# Fitting a helical minibinder to Shewanella Rof

How do you grip a protein surface where greasy side chains sit right beside charged ones? The site here, on the transcriptional antiterminator Rof from Shewanella, is mostly a helix carrying leucine and isoleucine among acids, histidines and an arginine. Covering the hydrophobic parts pays, but burying a charge without a partner costs.

The target sequence is MSTYKILDCGIHDHLELACIRSYPLSLELKDQKSVTGTPLNIETRQDKSEYLILQQELETISIRLDQIIAFTPLTQNASFGRIIVK

The starting binder, 72 residues long, is GMSLAEIVERFRLIAERLEPSGGEPLEIVRAAVEEPRQGLRYFRLLKRAKDEMPASAFEEFRDLAVAVHEMQ

Here is the predicted structure of the unmutated complex.
Amino acid sequence: MSTYKILDCGIHDHLELACIRSYPLSLELKDQKSVTGTPLNIETRQDKSEYLILQQELETISIRLDQIIAFTPLTQNASFGRIIVK
Amino acid sequence: GMSLAEIVERFRLIAERLEPSGGEPLEIVRAAVEEPRQGLRYFRLLKRAKDEMPASAFEEFRDLAVAVHEMQ
């Protein structure tokens, strides 16, 4: 069994929708960190790990999906609220 | 709003558009015709082959996948 746990399909779909609709997100990460930004895309890299590409004011950052504890859209237009990944 | 049957027909038309070029995009779109409620999952796969299909077909697939997701 792989130690890199892929996200549940429903959770992946919410992240994908956020990218398509450009919903700004607040992300709760492991190590008690949090970040905000607008998701641009979910990329699968050579090792099959998936990364969320997040636009911040001056830079883009990449967050591996298995580091995300929860995410919350910062707009009331979103069709979902805070999602706990686990 | 658009019905599931209408969305499936639109996926089918995209597949027809892709038949001359074939390849992974065609295979993915055909899978979506059979499992339309999985549209966003197939969209994630299609992004990996984005450069192998017309941009307009890619964008239409994306919009249909969103529509399916939002009706659920």
């Amino acid at each position: 069994m792989s130690t890199y746990k892929i996200l549940d399909c429903g959770i992946h779909d919410h992240l994908e929708l956020a990218c398509i609709r450009s919903y700004p997100l607040s992300l709760e990460l492991k190590d008690q960190k949090s970040v905000t930004g607008t998701p641009l895309n979910i990329e699968t890299r050579q090792d099959k790990s998936e990364y969320l590409i997040l636009q911040q004011e001056l830079e883009t950052i990449s967050i591996r999906l298995d580091q995300i504890i929860a995410f919350t859209p910062l707009t009331q237009n979103a069709s979902f609220g805070r999602i706990i990944v686990k | 709003g658009m019905s599931l049957a209408e969305i499936v027909e639109r996926f089918r038309l995209i597949a027809e558009r892709l038949e001359p070029s074939g390849g992974e995009p065609l295979e993915i779109v055909r899978a979506a015709v059979e499992e339309p409620r999985q549209g966003l999952r197939y969209f994630r796969l299609l992004k990996r082959a984005k450069d192998e299909m017309p941009a307009s077909a890619f964008e239409e697939f994306r919009d249909l996948a969103v529509a399916v997701h939002e009706m659920q």

All structures here are predicted, and every effect described rests on a computed assessment of the interface, with nothing measured. Each variant is built on, and compared with, the best design so far, which I call the template.

## Helix 4 and the target's I20

The first replacement is R to L at position 62, where the binder's arginine packs against the target's I20. Predicted affinity decreases, and the variant has no reliable docked position. Leucine looks like a natural partner for isoleucine, so arginine may offer something more, perhaps its reach or a charged tip that is comfortable in water.

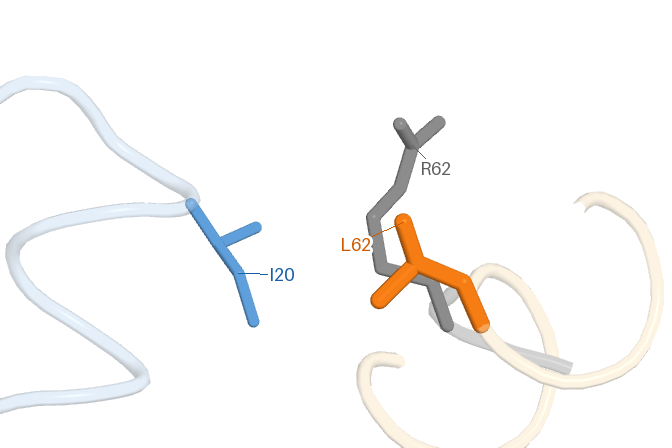
R to L at position 62 beside the target's I20, with the old side chain gray, the new one orange and target residues blue. Dashes in these pictures mark polar contacts in a single prediction; a bond that most other predictions lack is treated as absent in the text.

Next come R to T at position 48, R to W at position 62 and H to N at position 69. In the template, R48 hydrogen bonds to the target's T44, R62 lies on its I20 and H69 on its D13. The modelled interface deteriorates sharply, leaving no trustworthy pose. A second hydrophobic residue thus fares poorly at 62, though the other replacements may share the blame.

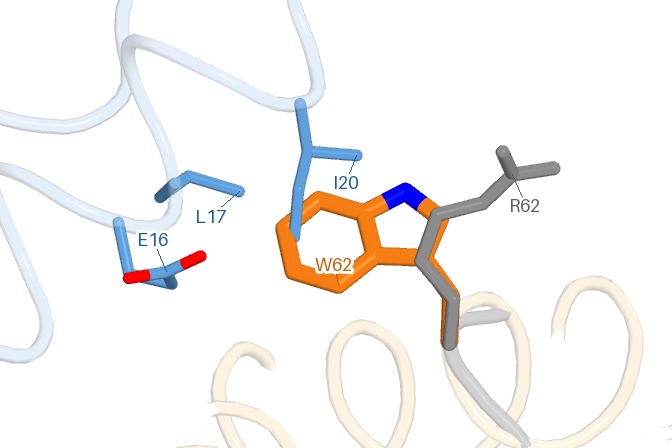
R to W at position 62, overlaid on the template's pose near the target's E16, L17 and I20.

## Helix 3 and the acidic patch

This variant combines R to Q at position 41, R to L at position 44, K to A at position 47 and H to Y at position 69. R41 grazes the target's C9 and D13, R44 packs on H12 and E16 and pairs with D13, and H69 rests on D13. K47 forms a salt bridge with the target's E16 and hydrogen bonds to its N41 and the backbone of I42.

The result is a large predicted loss, with no dependable placement. Stripping so much positive charge from opposite the target's acids is a plausible cause.

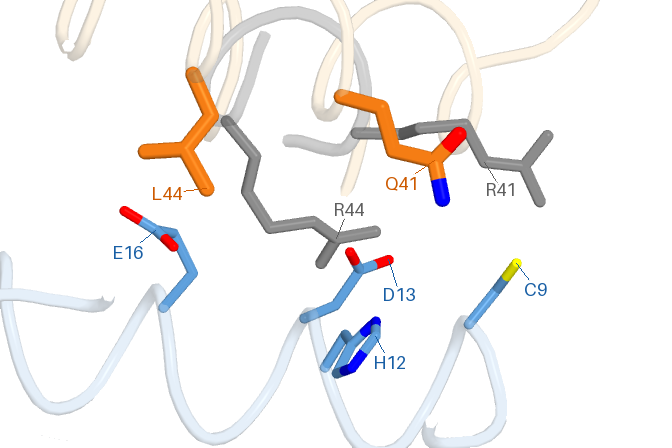
R to L at position 44 and R to Q at position 41, overlaid on the template's pose by the target's C9, H12, D13 and E16.

## Away from the contact face

M to L at position 2, L to G at position 13 and L to S at position 26 affect a loop, helix 1 and helix 2 of the binder, none in steady contact with the target. Computed binding is essentially unchanged, and the template stays. The new residues make no lasting contact either. Glycine and serine can destabilize helices, however, so this is no assurance about the fold.

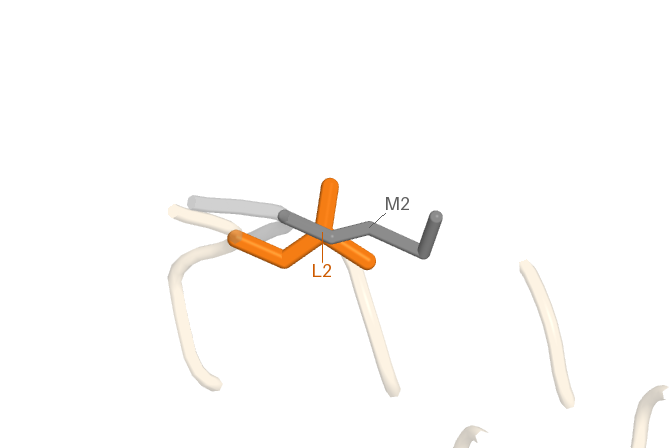
M to L at position 2, with no target residue near enough to draw.

## Around the target's D13

Here the replacements are L to I at position 40, R to Q at position 41, K to E at position 47 and E to M at position 70. L40 packs on the target's D13, R41 brushes C9 and D13, K47 engages E16, N41 and I42, and E70 pairs with R21. Computed binding goes down steeply, and the complex is no longer placed with confidence. Glutamate at 47 would face another acid, and methionine at 70 cannot form a salt bridge; either could matter.

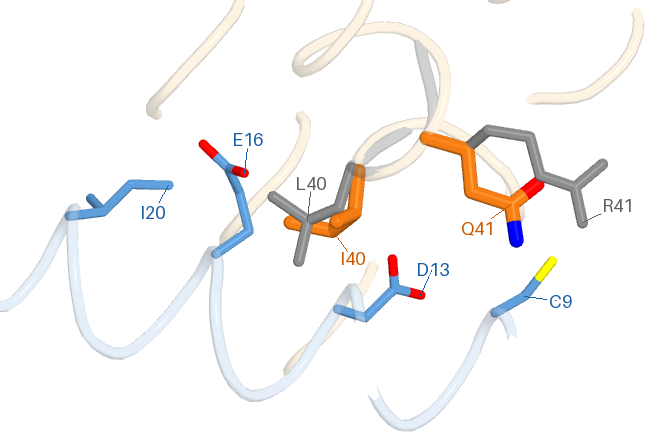
L to I at position 40 and R to Q at position 41, overlaid on the template's pose with the target's C9, D13, E16 and I20.

Another set is L to F at position 40, R to H at position 41 and K to L at position 47, altering the same contacts with the target's D13, C9 and the polar group around E16. It is predicted to weaken binding greatly, and no convincing pose emerges. Leucine cannot supply lysine's charge or hydrogen bonds, although the new rings might also fit badly.

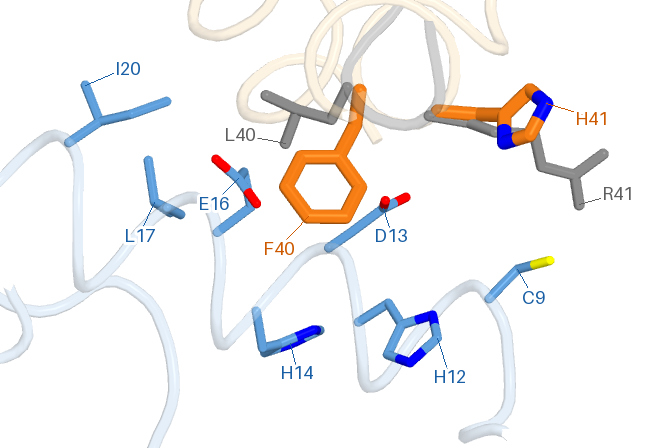
L to F at position 40 and R to H at position 41, overlaid on the template's pose along the target helix from C9 to I20.

R to Y at position 41 is then tried alone, replacing an arginine that only skims the target's C9 and D13. Predicted affinity falls, and the docking becomes uncertain. So light a contact hardly explains this, but the positive charge may attract D13 even without a steady salt bridge.

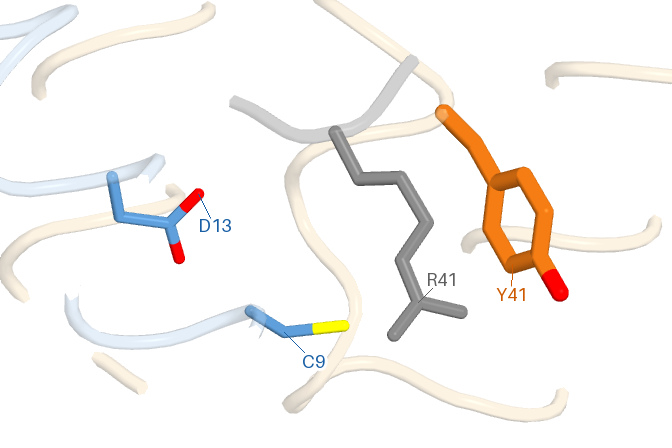
R to Y at position 41, overlaid on the template's pose near the target's C9 and D13.

## Position 66 and the hydrophobic patch

V to A at position 66 shortens a helix 4 side chain that packs on the target's L17 and I20. The modelled interface improves greatly, and this variant becomes the template.

A66 keeps only the contact with I20, but the binder's H69 and E70 now reach the target's L17, and R41 gains a salt bridge with D13. My reading is that valine acts as a spacer, and removing its bulk lets the helices settle closer. Alanine also suits a helix better than branched valine does.

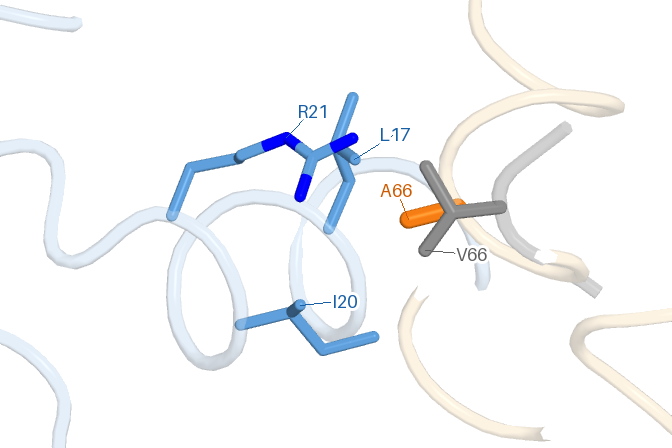
V to A at position 66, facing the target's L17, I20 and R21.

## Helix 3 and the target's H12, D13 and E16

L to R at position 40 puts a positive charge where leucine packs on the target's D13. A large predicted loss follows, with no credible binding pose. A nearby acid does not guarantee a salt bridge: this position probably needs compact, nonpolar packing, which a long charged chain would disrupt.

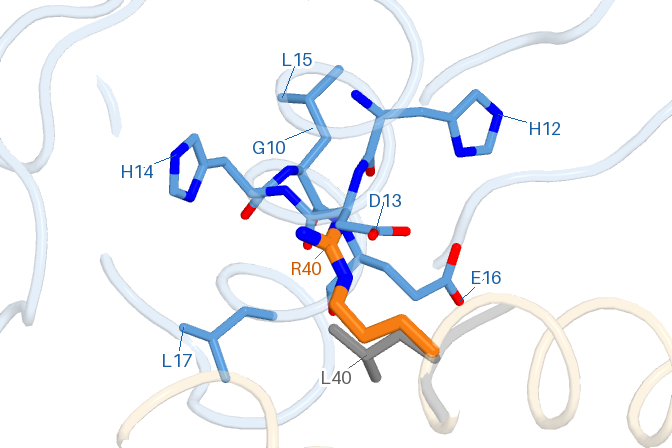
L to R at position 40, overlaid on the template's pose among target residues including D13, E16 and L17.

The next variant carries L to K at position 40, R to N at position 41, F to I at position 43 and D to E at position 63. L40 lies on the target's D13, R41 touches C9 and pairs with D13, F43 covers E16 and I20, and D63 scarcely reaches I20 and R21. Predicted affinity drops heavily, and the pose is unresolved. Lysine may repeat arginine's problem at 40, but the loss of R41 or the phenyl ring could count too.

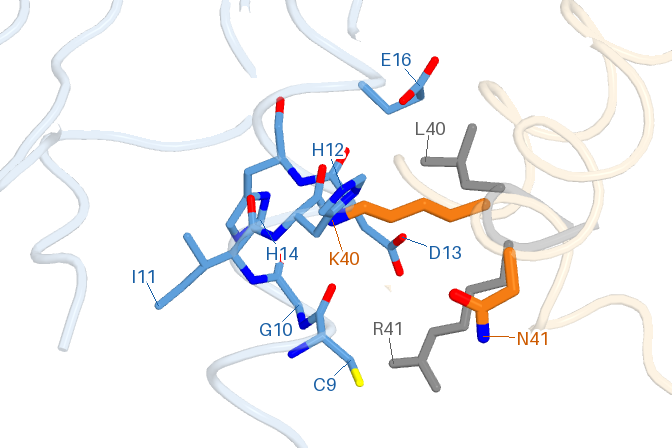
R to N at position 41 and L to K at position 40, overlaid on the template's pose near target residues including C9, D13 and E16.

Now take R to V at position 41, R to N at position 44, K to Y at position 47 and H to Q at position 69. Both arginines pair with the target's D13, and R44 also hydrogen bonds to H12. K47 holds E16, N41 and I42, while H69 packs on D13 and L17 and hydrogen bonds to H14. The modelled interface deteriorates badly, with no settled arrangement. Once more, the likely trouble is that the target's acids lose their positive partners together.

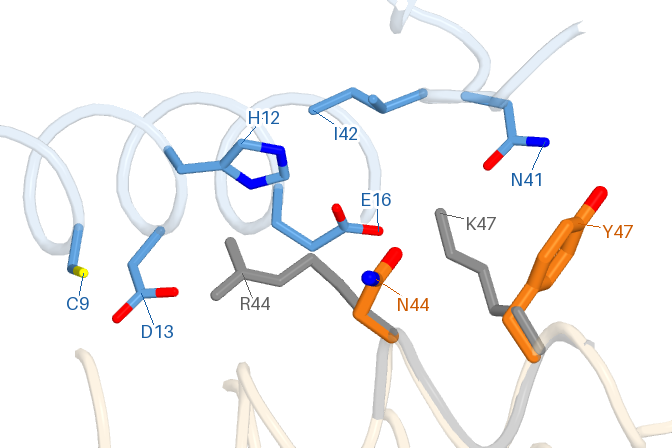
R to N at position 44 and K to Y at position 47, overlaid on the template's pose near the target's H12, D13, E16, N41 and I42.

## Helix 1

E to Q at position 6 neutralizes a binder residue with no stable target contact. Computed binding holds about level, so the template is kept. Glutamine also stays clear of the target, suggesting that this charge matters little to the interface.

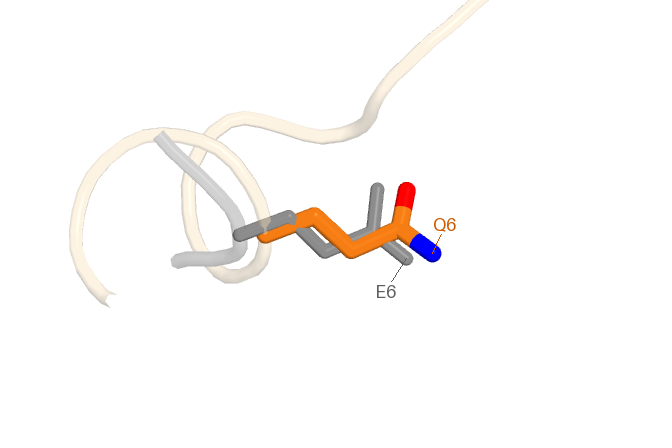
E to Q at position 6, with no target residue close enough to show.

## Where helices 3 and 4 meet the target

This variant has F to Y at position 43, R to Q at position 48 and A to V at position 66. F43 packs on the target's E16 and I20, R48 now only grazes its T44, and A66 touches I20. The combination is predicted to weaken binding substantially.

Y43 keeps I20 but loses E16, and Q48 remains marginal. V66 regains the target's L17, while H69 and E70 lose it and H69 gives up its hydrogen bond to H14. That largely reverses what alanine brought and supports the spacer explanation, though tyrosine may contribute.

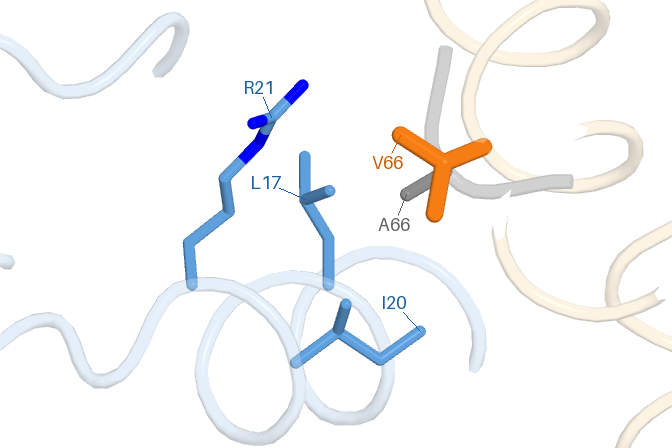
A to V at position 66 beside the target's L17, I20 and R21.

F to Y at position 43 appears again, with R to D at position 44, R to L at position 48 and A to E at position 67. F43 covers the target's E16 and I20, R44 engages H12, D13 and E16, and R48 and A67 lightly touch the target's T44 and R21 respectively. Computed binding goes far down, and no firm pose is found. Aspartate at 44 would sit beside D13 and E16, making repulsion a reasonable suspect.

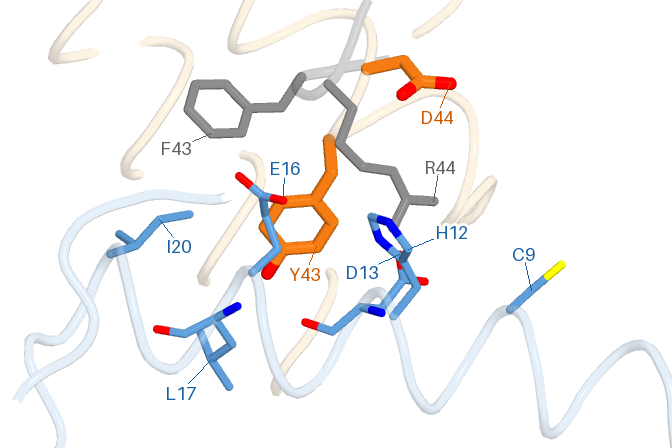
R to D at position 44 and F to Y at position 43, overlaid on the template's pose near the target's H12, D13, E16 and I20.

## Helix 4 and the target's H14, L17 and R21

The replacements here are G to S at position 22, Q to Y at position 38, L to E at position 45 and H to F at position 69. Only H69 has steady target contacts, packing on D13 and L17 and hydrogen bonding to H14. Predicted affinity increases, and all four pass into the template.

F69 packs on D13, H14 and L17, while the other three stay off the target. A larger nonpolar ring may more than repay the lost hydrogen bond, although its effect is not isolated.

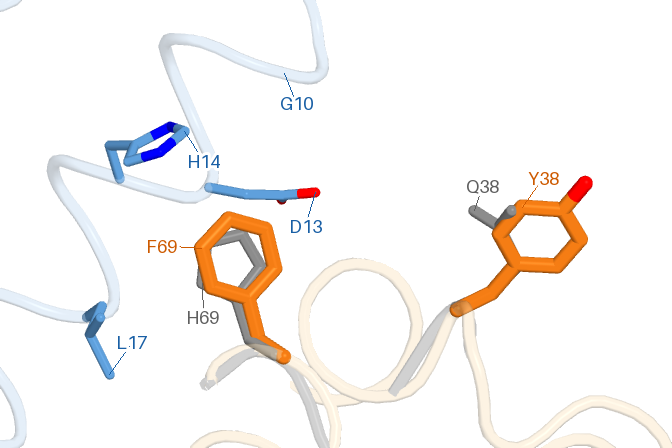
H to F at position 69 and Q to Y at position 38, shown with the target's G10, D13, H14 and L17.

Along helix 4, the next set is R to V at position 62, D to W at position 63, F to T at position 69 and E to D at position 70. R62 rests on the target's I20, D63 skims I20 and R21, F69 spans D13, H14 and L17, and E70 packs on L17 and pairs with R21. The predicted loss is severe, and the binder cannot be reliably positioned. Threonine offers much less surface than phenylalanine, and aspartate may be too short to do both of glutamate's jobs.

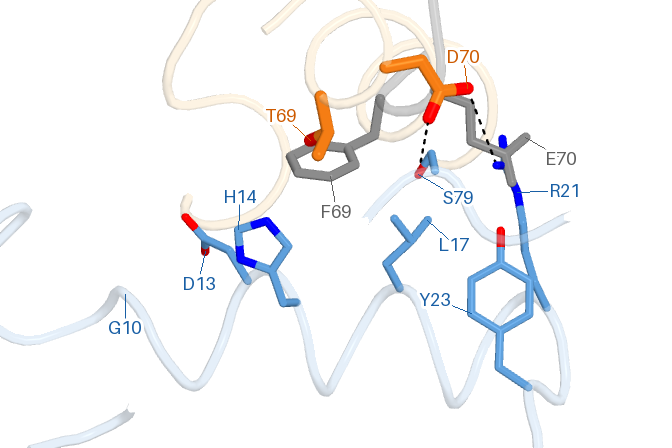
E to D at position 70 and F to T at position 69, with target residues including H14, L17 and R21.

## Position 44 and helix 4

R to L at position 44 comes with R to Y at position 62, A to D at position 66 and E to W at position 70. R44 packs on the target's H12 and E16 and hydrogen bonds to H12, R62 and A66 touch I20, and E70 contacts L17 and R21. The modelled interface deteriorates markedly, without a believable pose. Aspartate at 66 would press a charge against a hydrophobic patch and tryptophan would forfeit the R21 salt bridge, but the causes cannot be separated.

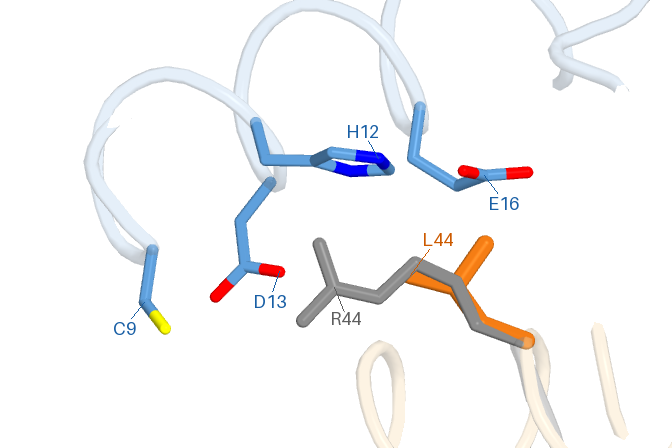
R to L at position 44, overlaid on the template's pose by the target's C9, H12, D13 and E16.

Another variant combines R to F at position 37, R to T at position 44 and A to M at position 67. R37 is a loop residue with no steady target contact, R44 engages the target's H12 and E16, and A67 just reaches R21. This gives a predicted gain, and the variant becomes the template.

T44 on the binder packs on H12 and hydrogen bonds to E16, and L40 now also packs on the target's L17. F37 stays off the target and M67 remains peripheral. Threonine may allow a closer fit while still offering E16 a partner, though it is never tested alone. The leucine, asparagine and aspartate tried here all accompany other disruptive-looking changes, so they make poor comparisons.

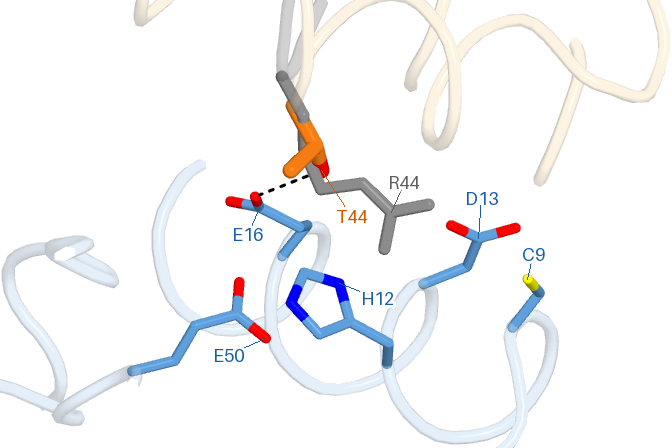
R to T at position 44 near the target's C9, H12, D13, E16 and E50.

## The complete interface

That variant is the best design overall, with a confidently modelled interface and far better predicted binding than the start. It carries S22, F37, Y38, T44, E45, A66, M67 and F69.

Its sequence is GMSLAEIVERFRLIAERLEPSSGEPLEIVRAAVEEPFYGLRYFTELKRAKDEMPASAFEEFRDLAAMVFEMQ

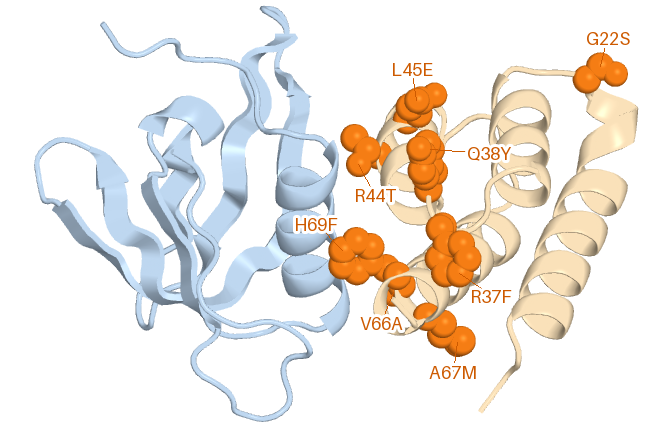
The final complex, with the target pale blue, the binder pale orange and side chains that differ from the start as orange spheres.

## What the predictions favor

On binder helix 4, the predictions favor a small residue at 66 against the target's I20, the clearest lesson from a single replacement. Beside it they favor a long R62 on I20, a nonpolar ring at 69 over D13, H14 and L17, and E70 reaching both L17 and R21.

On helix 3, they favor nonpolar L40 against the target's D13 and L17, R41 by C9, F43 across E16 and I20, and K47 serving E16, N41 and the I42 backbone. Position 44 need not be charged, since a small hydroxyl-bearing residue works in the best model. The preferences at 43, 44, 47, 69 and 70 rest on contacts and combined replacements, so they are less certain.

The models argue against valine's bulk at 66, a positive charge at 40, tyrosine at 41 and hydrophobic substitutes at 62. More tentatively, avoid placing acids opposite the target's D13 and E16, or removing several of their polar partners at once.